Review of a minibinder against a Vulcanisaeta glycosyltransferase

Target glycosyltransferase sequence: METCIVLPTINEADNLRILLPMLRNYLVDYDWFVVVVDDGSTDGTQDVVAEFAKATKRAELIERGGVRLGLGSAIKVGMRACLEKGARSIVVMDADLQHPPDVVPNLVNAVLRDGVDLAIASRYVRGGGGIVGWSFKRLAISKGGATYMARLLMPWARSIKDPISGFFAVNAERLRGV

Starting binder, 75 residues: ETVREKFLRLKRAKLDEIDRTGAEDANVLILFKRLPDGSIAVIVELLDENPHVIPTAFFTADEFIEYMRLVRADQ

Modelled complex:
Amino acid sequence: METCIVLPTINEADNLRILLPMLRNYLVDYDWFVVVVDDGSTDGTQDVVAEFAKATKRAELIERGGVRLGLGSAIKVGMRACLEKGARSIVVMDADLQHPPDVVPNLVNAVLRDGVDLAIASRYVRGGGGIVGWSFKRLAISKGGATYMARLLMPWARSIKDPISGFFAVNAERLRGV
Amino acid sequence: ETVREKFLRLKRAKLDEIDRTGAEDANVLILFKRLPDGSIAVIVELLDENPHVIPTAFFTADEFIEYMRLVRADQ
């Protein structure tokens, strides 16, 4: 398994109907898998994931029974599942189409081809917030997932106090070596 | 090249990409790589829809912290 995509999710049925086929398309040349971590959806999210898993054989739903421990807990659960599947790279992204799926191959290639340990996707916004501005509005849900991973993997990163995007890829071997 | 020169070069490249595409923003990759000597390289890359050359800058860990301060001050 070359890449495993973690999607922390609550009530994203309509967005997943769009995102899951897009991920399949952009990752067609990769050995990909998708892990959806659901925190008690009530809008048919589980059915969307089950249908995609049945059609592709490359997806799994993990239900947490409505536990609201925050995005960091959901990310850890999904990443653990990806590690157990033998993934070489693990991508984390939001399920709401705010993270452009066409960037996913760039993240995966940085890890698999260029030996990058942690790749973070962010946005530059003219006059508005720079690299971190837009991502901060999303952090009420994400709690700075990429910054959390950077702090775990690289102790010097603890001096980085600003949250960075919740859209990133990590080298799975760096996680196994801890 | 100094951290401030890298910042200005990347800022200009981001604005040029936004102006060329008509977009409201540009995608950026921040890459963390452990080098053979055990040190950390931080690489900032601009994603360009039609690149011949991807604008890129390399930073040490300390240089990247200063780069982020410049980014914040520019907001």
């Amino acid at each position: 398994m070359e890449t495993c995509i973690v999607l922390p999710t609550i009530n994203e049925a309509d967005n997943l109907r769009i995102l899951l086929p897009m991920l399949r398309n952009y990752l067609v040349d990769y050995d990909w898998f998708v892990v959806v971590v659901d925190d008690g959806s009530t809008d048919g999210t589980q059915d969307v994931v089950a249908e995609f898993a049945k059609a592709t054989k490359r997806a799994e739903l993990i239900e947490r029974g409505g536990v609201r421990l925050g995005l960091g807990s959901a990310i850890k659960v999904g990443m653990r599942a990806c590690l157990e599947k033998g993934a070489r790279s693990i991508v984390v992204m939001d399920a709401d189409l705010q993270h452009p799926p066409d960037v996913v191959p760039n993240l995966v290639n940085a890890v698999l081809r260029d030996g990058v340990d942690l790749a973070i996707a962010s946005r530059y916004v003219r006059g508005g917030g720079g690299i971190v501005g837009w991502s901060f509005k999303r952090l009420a849900i994400s709690k700075g997932g990429a910054t959390y991973m950077a702090r775990l993997l690289m102790p010097w990163a603890r001096s980085i106090k600003d949250p960075i995007s919740g859209f990133f890829a990590v080298n799975a071997e760096r996680l196994r070596g801890v | 090249e100094t951290v401030r020169e890298k910042f200005l070069r990347l800022k200009r490249a981001k604005l040029d990409e936004i102006d060329r595409t008509g977009a409201e923003d540009a995608n950026v990759l921040i890459l963390f790589k452990r080098l053979p000597d055990g040190s950390i390289a931080v690489i900032v890359e601009l994603l360009d829809e039609n690149p011949h050359v991807i604008p890129t800058a390399f930073f040490t860990a300390d240089e990247f912290i200063e780069y982020m301060r410049l980014v914040r001050a520019d907001q």

The site centred on a target strand running from Asp117 to Arg126. The binder's first strand paired with it through backbone hydrogen bonds, its first helix lay over target Tyr124, and its second helix reached target Trp156 and Asp162. All structures and binding outcomes here were predictions from a modelled interface, not measurements.

Step 1 changed binder alanine 26 to valine and phenylalanine 58 to histidine. Set against the start, its predicted binding was superior, making it the incumbent. Val26 kept the first strand's backbone bond to target Tyr124, while position 58 had no lasting contact before or after. Valine's preference for strands may have helped, but neither mutation was tested alone.

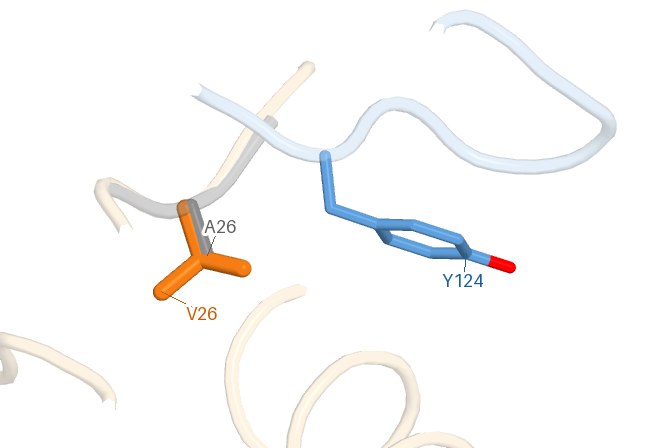
Alanine 26 to valine beside target Tyr124, with the old side chain gray, the new one orange and the target blue. Here and below, any dashes link polar atoms that lie close in one sampled model; the description keeps to bonds found in a majority of the models.

Step 2 brought valine 26 to lysine, isoleucine 40 to glutamate, and both methionine 68 and arginine 72 to phenylalanine. Predicted affinity worsened sharply. The binder shifted, its second helix lost the salt bridge to target Asp162, and position 40 gave up target Met154 while placing a charge against target Trp156.

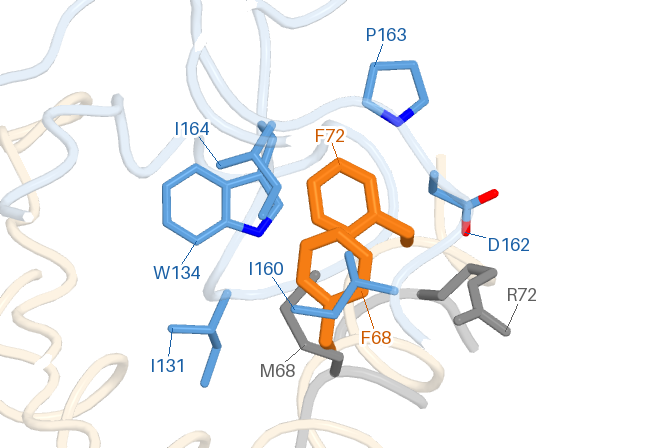
Methionine 68 and arginine 72 to phenylalanine, near target Ile131, Ile160 and Asp162.

With leucine 15 and glutamine 75 each changed to arginine in step 3, modelled binding got worse. Binder Leu15 had rested against target Tyr124 and Arg126, and arginine held neither, perhaps repelled by the latter. The binder's terminal residue only grazed the target either way.

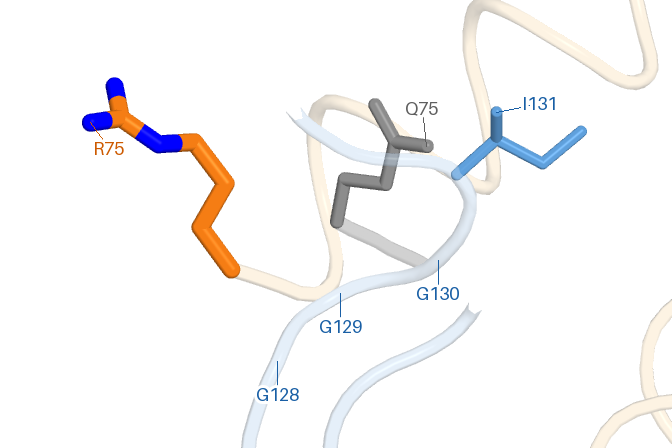
Glutamine 75 to arginine, near target Gly128, Gly129 and Gly130.

Taking on alanine 61 to tryptophan and arginine 72 to lysine in step 4 produced essentially no change in predicted binding. The tryptophan met target Trp156, as alanine had. Lysine lost the salt bridge to target Asp162, suggesting that this pair was dispensable.

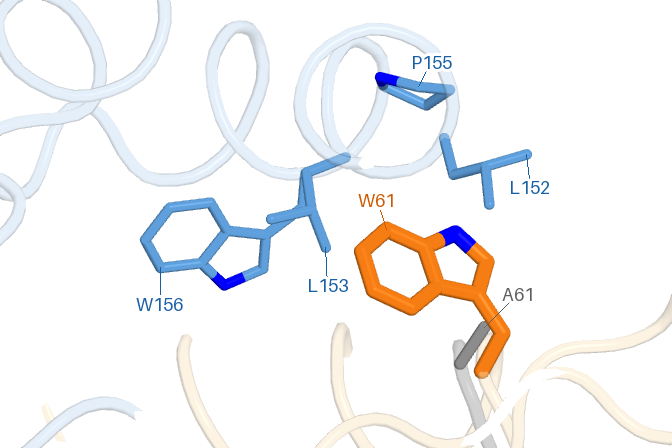
Alanine 61 to tryptophan, near target Pro155 and Trp156.

Step 5 assessed lysine 14 to alanine, isoleucine 18 to leucine, aspartate 25 to glutamate and tyrosine 67 to phenylalanine. Computed binding was stronger, and this became the incumbent. Binder positions 14, 18 and 25 kept their partners, including the loop's salt bridge to target Arg123. In the second helix, Tyr67 had only brushed target Ile131, whereas Phe67 settled against target Trp134. Removing the hydroxyl plausibly favored this aromatic packing, though the gain belonged to the whole set.

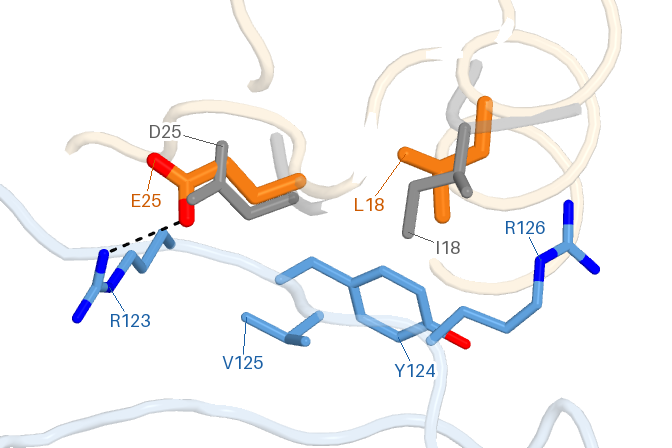
Aspartate 25 to glutamate and isoleucine 18 to leucine, along target Arg123 to Arg126.

When step 6 introduced leucine 29 to phenylalanine, leucine 31 to proline, lysine 33 to arginine and isoleucine 40 to methionine, predicted affinity fell steeply. Binder position 31 kept target Val116 but lost Ala110 and Ala119, and the binder moved. Proline may have distorted the pairing strand. New contacts from binder Met40 to target Met154 and Trp156 did not compensate.

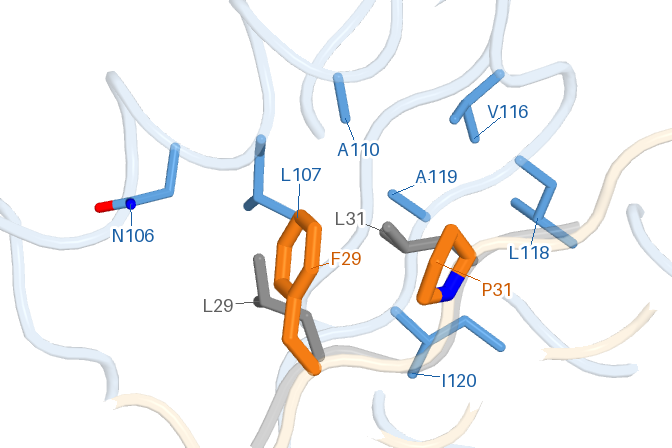
Leucine 29 to phenylalanine and leucine 31 to proline, near target Leu107, Ala110 and Val116.

Step 7, isoleucine 43 to threonine with histidine 52 to glutamate, was indistinguishable from the incumbent in predicted binding and was not kept. These second-strand and loop positions had no persistent target contact in either form.

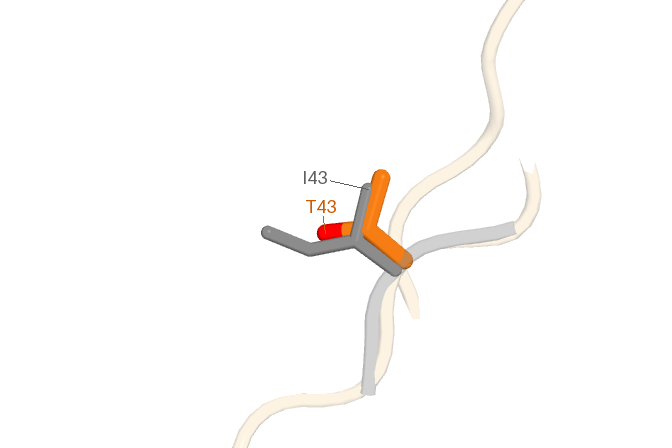
Isoleucine 43 to threonine, with no target residue close enough to draw.

Step 8 combined aspartate 19 to glutamate, isoleucine 65 to phenylalanine, aspartate 74 to asparagine and glutamine 75 to glutamate. Modelled affinity was maintained, and the incumbent stayed. Binder position 19 lost its salt bridge to target Arg126, possibly offset by new bonds from the binder backbone to that residue. Binder Phe65 met target Trp156 as isoleucine had, and the last two residues remained unengaged.

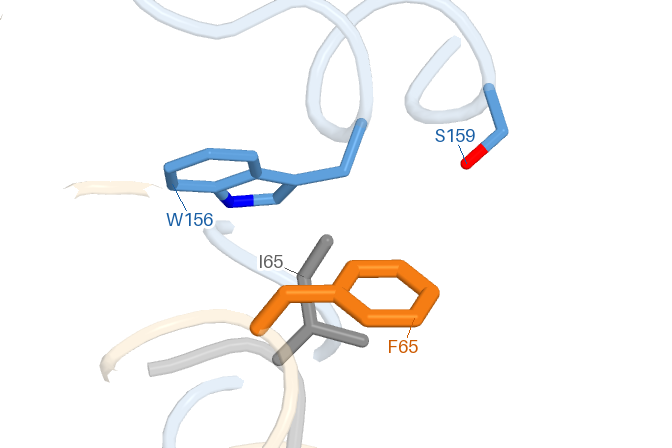
Isoleucine 65 to phenylalanine, near target Trp156 and Ser159.

With alanine 14 to valine, leucine 15 to phenylalanine, asparagine 27 to phenylalanine and valine 42 to glutamate in step 9, predicted binding got much worse. Binder Phe27 reached beyond target Val103 to Pro100, Ser122, Arg123 and Trp134. However, the binder shifted, its Lys33 lost a hydrogen bond to target Asp114, and its Val28 lost packing. The ring may have crowded the strand out of place.

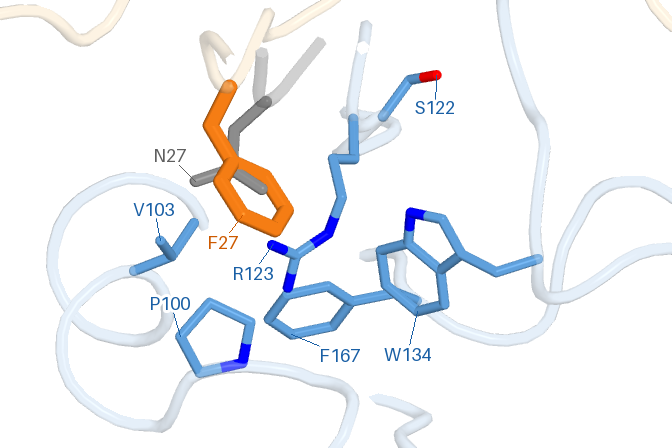
Asparagine 27 to phenylalanine, among target Pro100, Val103, Arg123 and Trp134.

Changing aspartate 19 to phenylalanine and methionine 68 to proline in step 10 resulted in weaker modelled binding. Binder position 19 traded its salt bridge with target Arg126 for a backbone bond, and position 68 left target Phe136. Proline may have disrupted the second helix.

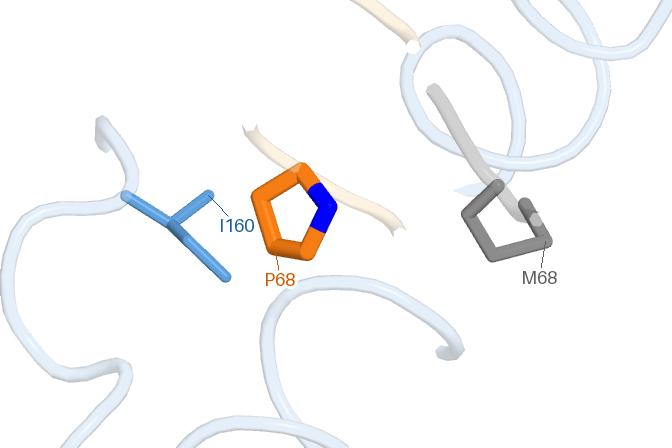
Methionine 68 to proline near target Ile160, with the old binder laid onto the new pose.

Step 11 assessed lysine 11 to asparagine, leucine 18 to serine, glutamate 25 to phenylalanine and leucine 29 to isoleucine. Predicted binding was weaker than the incumbent's. Binder Asn11 gained a hydrogen bond to target Trp134, but Ser18 lost target Arg126, Phe25 could not form the salt bridge to target Arg123, and Ile29 no longer reached target Ala121.

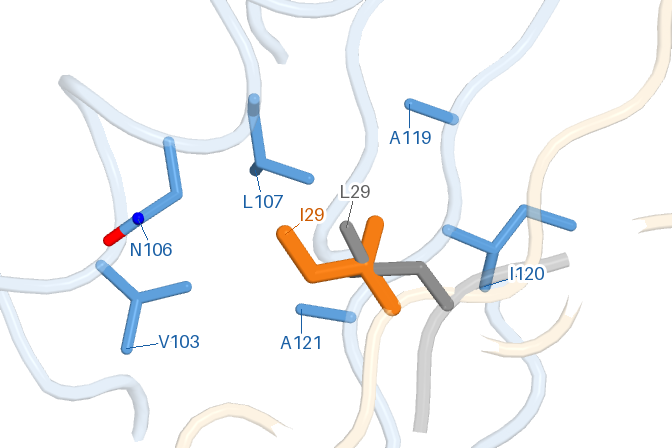
Leucine 29 to isoleucine, near target Asn106, Leu107 and Ala121.

When step 12 introduced glutamate 25 to aspartate and valine 26 to proline, computed affinity fell sharply. The shorter acid lost the salt bridge to target Arg123. Aspartate had formed that bridge in earlier designs, so proline was the likelier cause: it kept a backbone bond to target Tyr124 but may have bent the entry to the strand.

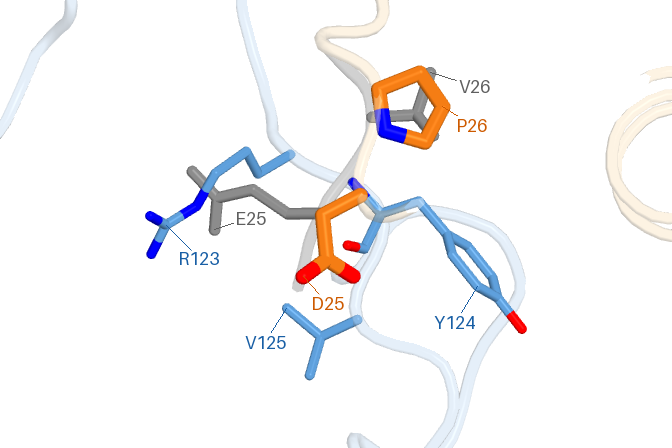
Glutamate 25 to aspartate and valine 26 to proline, beside target Arg123, Tyr124 and Val125.

Step 13, aspartate 19 to phenylalanine with glutamate 24 to glutamine, roughly matched the incumbent in predicted binding and was not retained. The salt bridge to target Arg126 disappeared, while binder position 24 went from a glancing touch to a backbone bond with that residue. This tolerance of Phe19 pointed toward proline as the trouble in step 10.

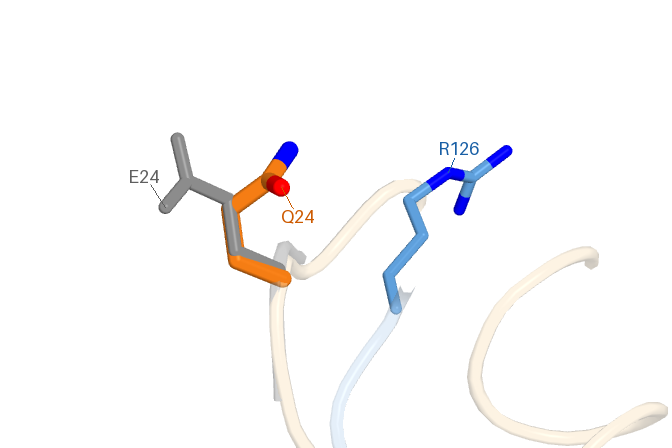
Glutamate 24 to glutamine, beside target Arg126.

Step 14 brought leucine 15 to glutamine, aspartate 19 to alanine, valine 28 to proline and leucine 47 to methionine. Predicted affinity worsened greatly. Binder positions 15 and 19 released target Arg126, and position 47 lost target Val103. Binder Pro28 still bonded to target Ser122, but the pose changed, and its ring may have strained the pairing.

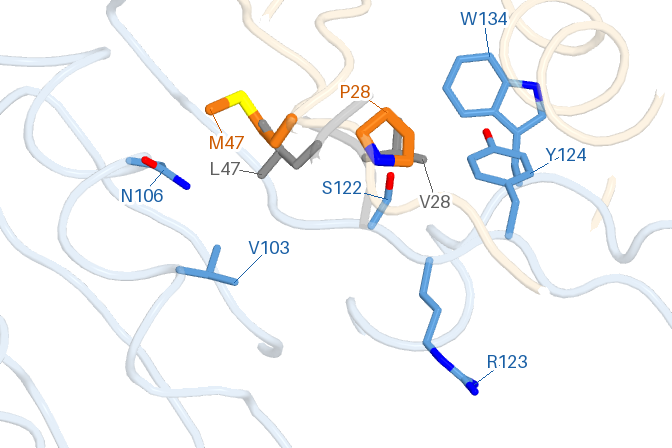
Valine 28 to proline and leucine 47 to methionine, near target Val103, Asn106 and Ser122.

With glutamate 25 to glutamine, leucine 29 to phenylalanine, leucine 31 to asparagine and valine 71 to alanine in step 15, modelled binding got worse. The salt bridge to target Arg123 became a hydrogen bond, binder Asn31 lost target Ala110 and Ala119, and binder Ala71 fell short of target Trp134. These losses apparently outweighed the added contact from binder Phe29 to target Val103.

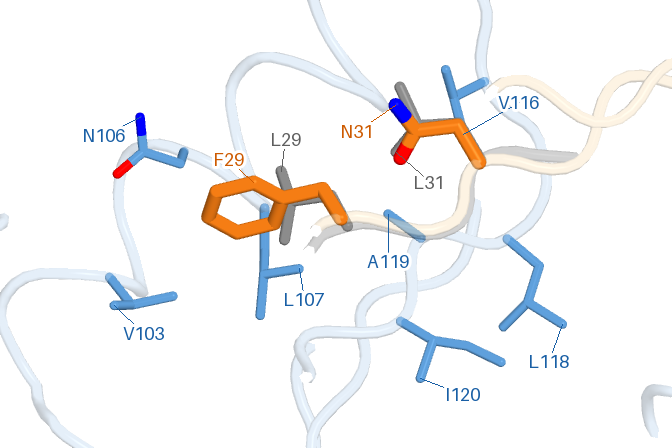
Leucine 29 to phenylalanine and leucine 31 to asparagine, near target Val103, Leu107 and Val116.

Taking on leucine 29 to glutamine and arginine 72 to tyrosine in step 16 produced a large loss of predicted binding. Leucine had nestled against target Asn106, Leu107 and Ala121, whereas glutamine only skimmed that patch. Tyrosine lost the salt bridge to target Asp162, but step 4 had tolerated that loss, making the polar residue at 29 the stronger suspect.

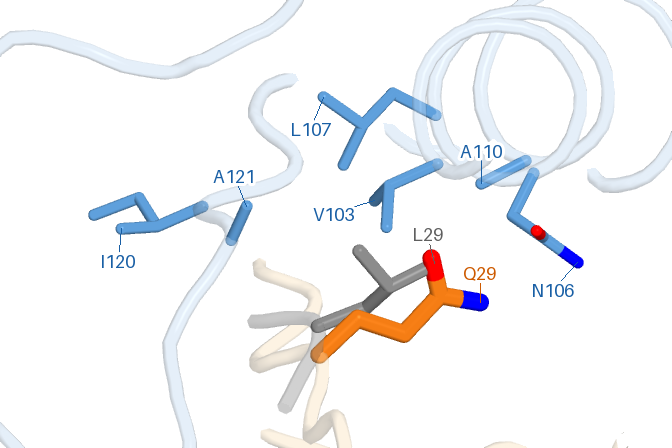
Leucine 29 to glutamine, near target Asn106, Leu107 and Ala121.

Step 17 assessed lysine 33 to arginine and phenylalanine 67 to isoleucine. Computed binding was far weaker than the incumbent's. Arginine kept the bond to the backbone of target Asp114 but lost target Gly115, isoleucine left target Trp134, and the binder moved. Losing the aromatic contact was a plausible cause, although Arg33 had also figured in the steep fall of step 6.

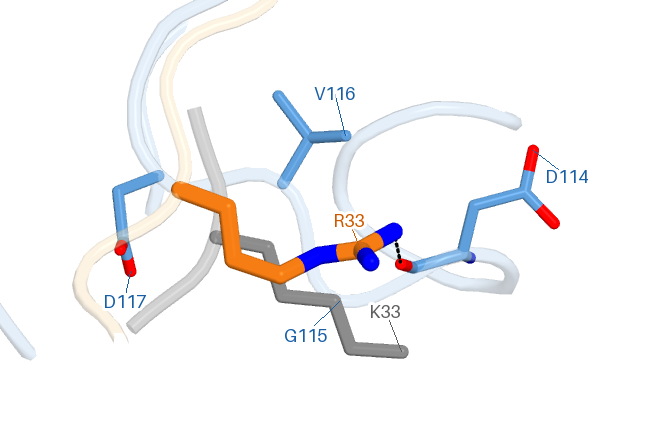
Lysine 33 to arginine, near target Asp114 and Gly115.

The best design came from step 5. It carried the mutations of steps 1 and 5 and was predicted to bind better than the start, with a confidently modelled interface.

Final binder: ETVREKFLRLKRAALDELDRTGAEEVNVLILFKRLPDGSIAVIVELLDENPHVIPTAHFTADEFIEFMRLVRADQ

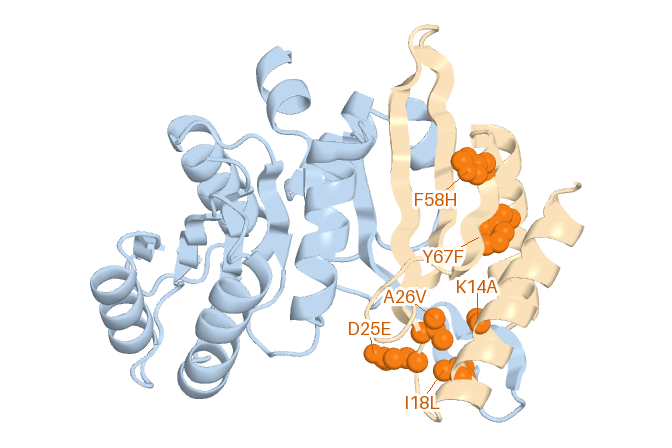
The final complex, with the target pale blue, the binder pale orange and side chains that differ from the start as orange spheres.

The predictions favored a binder strand, positions 26 to 34, paired with target Asp117 to Tyr124. The preferred strand had valines at 26 and 28, leucines at 29 and 31 facing the nonpolar patch around target Leu107 and Ala119, and lysine at 33. Around it, they favored leucines at binder 15 and 18 over target Tyr124 and Arg126, glutamate at 25 for target Arg123, and phenylalanine at 67 with valine at 71 against target Trp134. The salt bridges from binder 19 and 72 appeared optional.

They disfavored proline in the pairing strand or second helix, polar replacements for those leucines, and extra bulk at binder 27 or 29, even where it added contacts. Because every step combined mutations, these preferences for single positions remained inferences.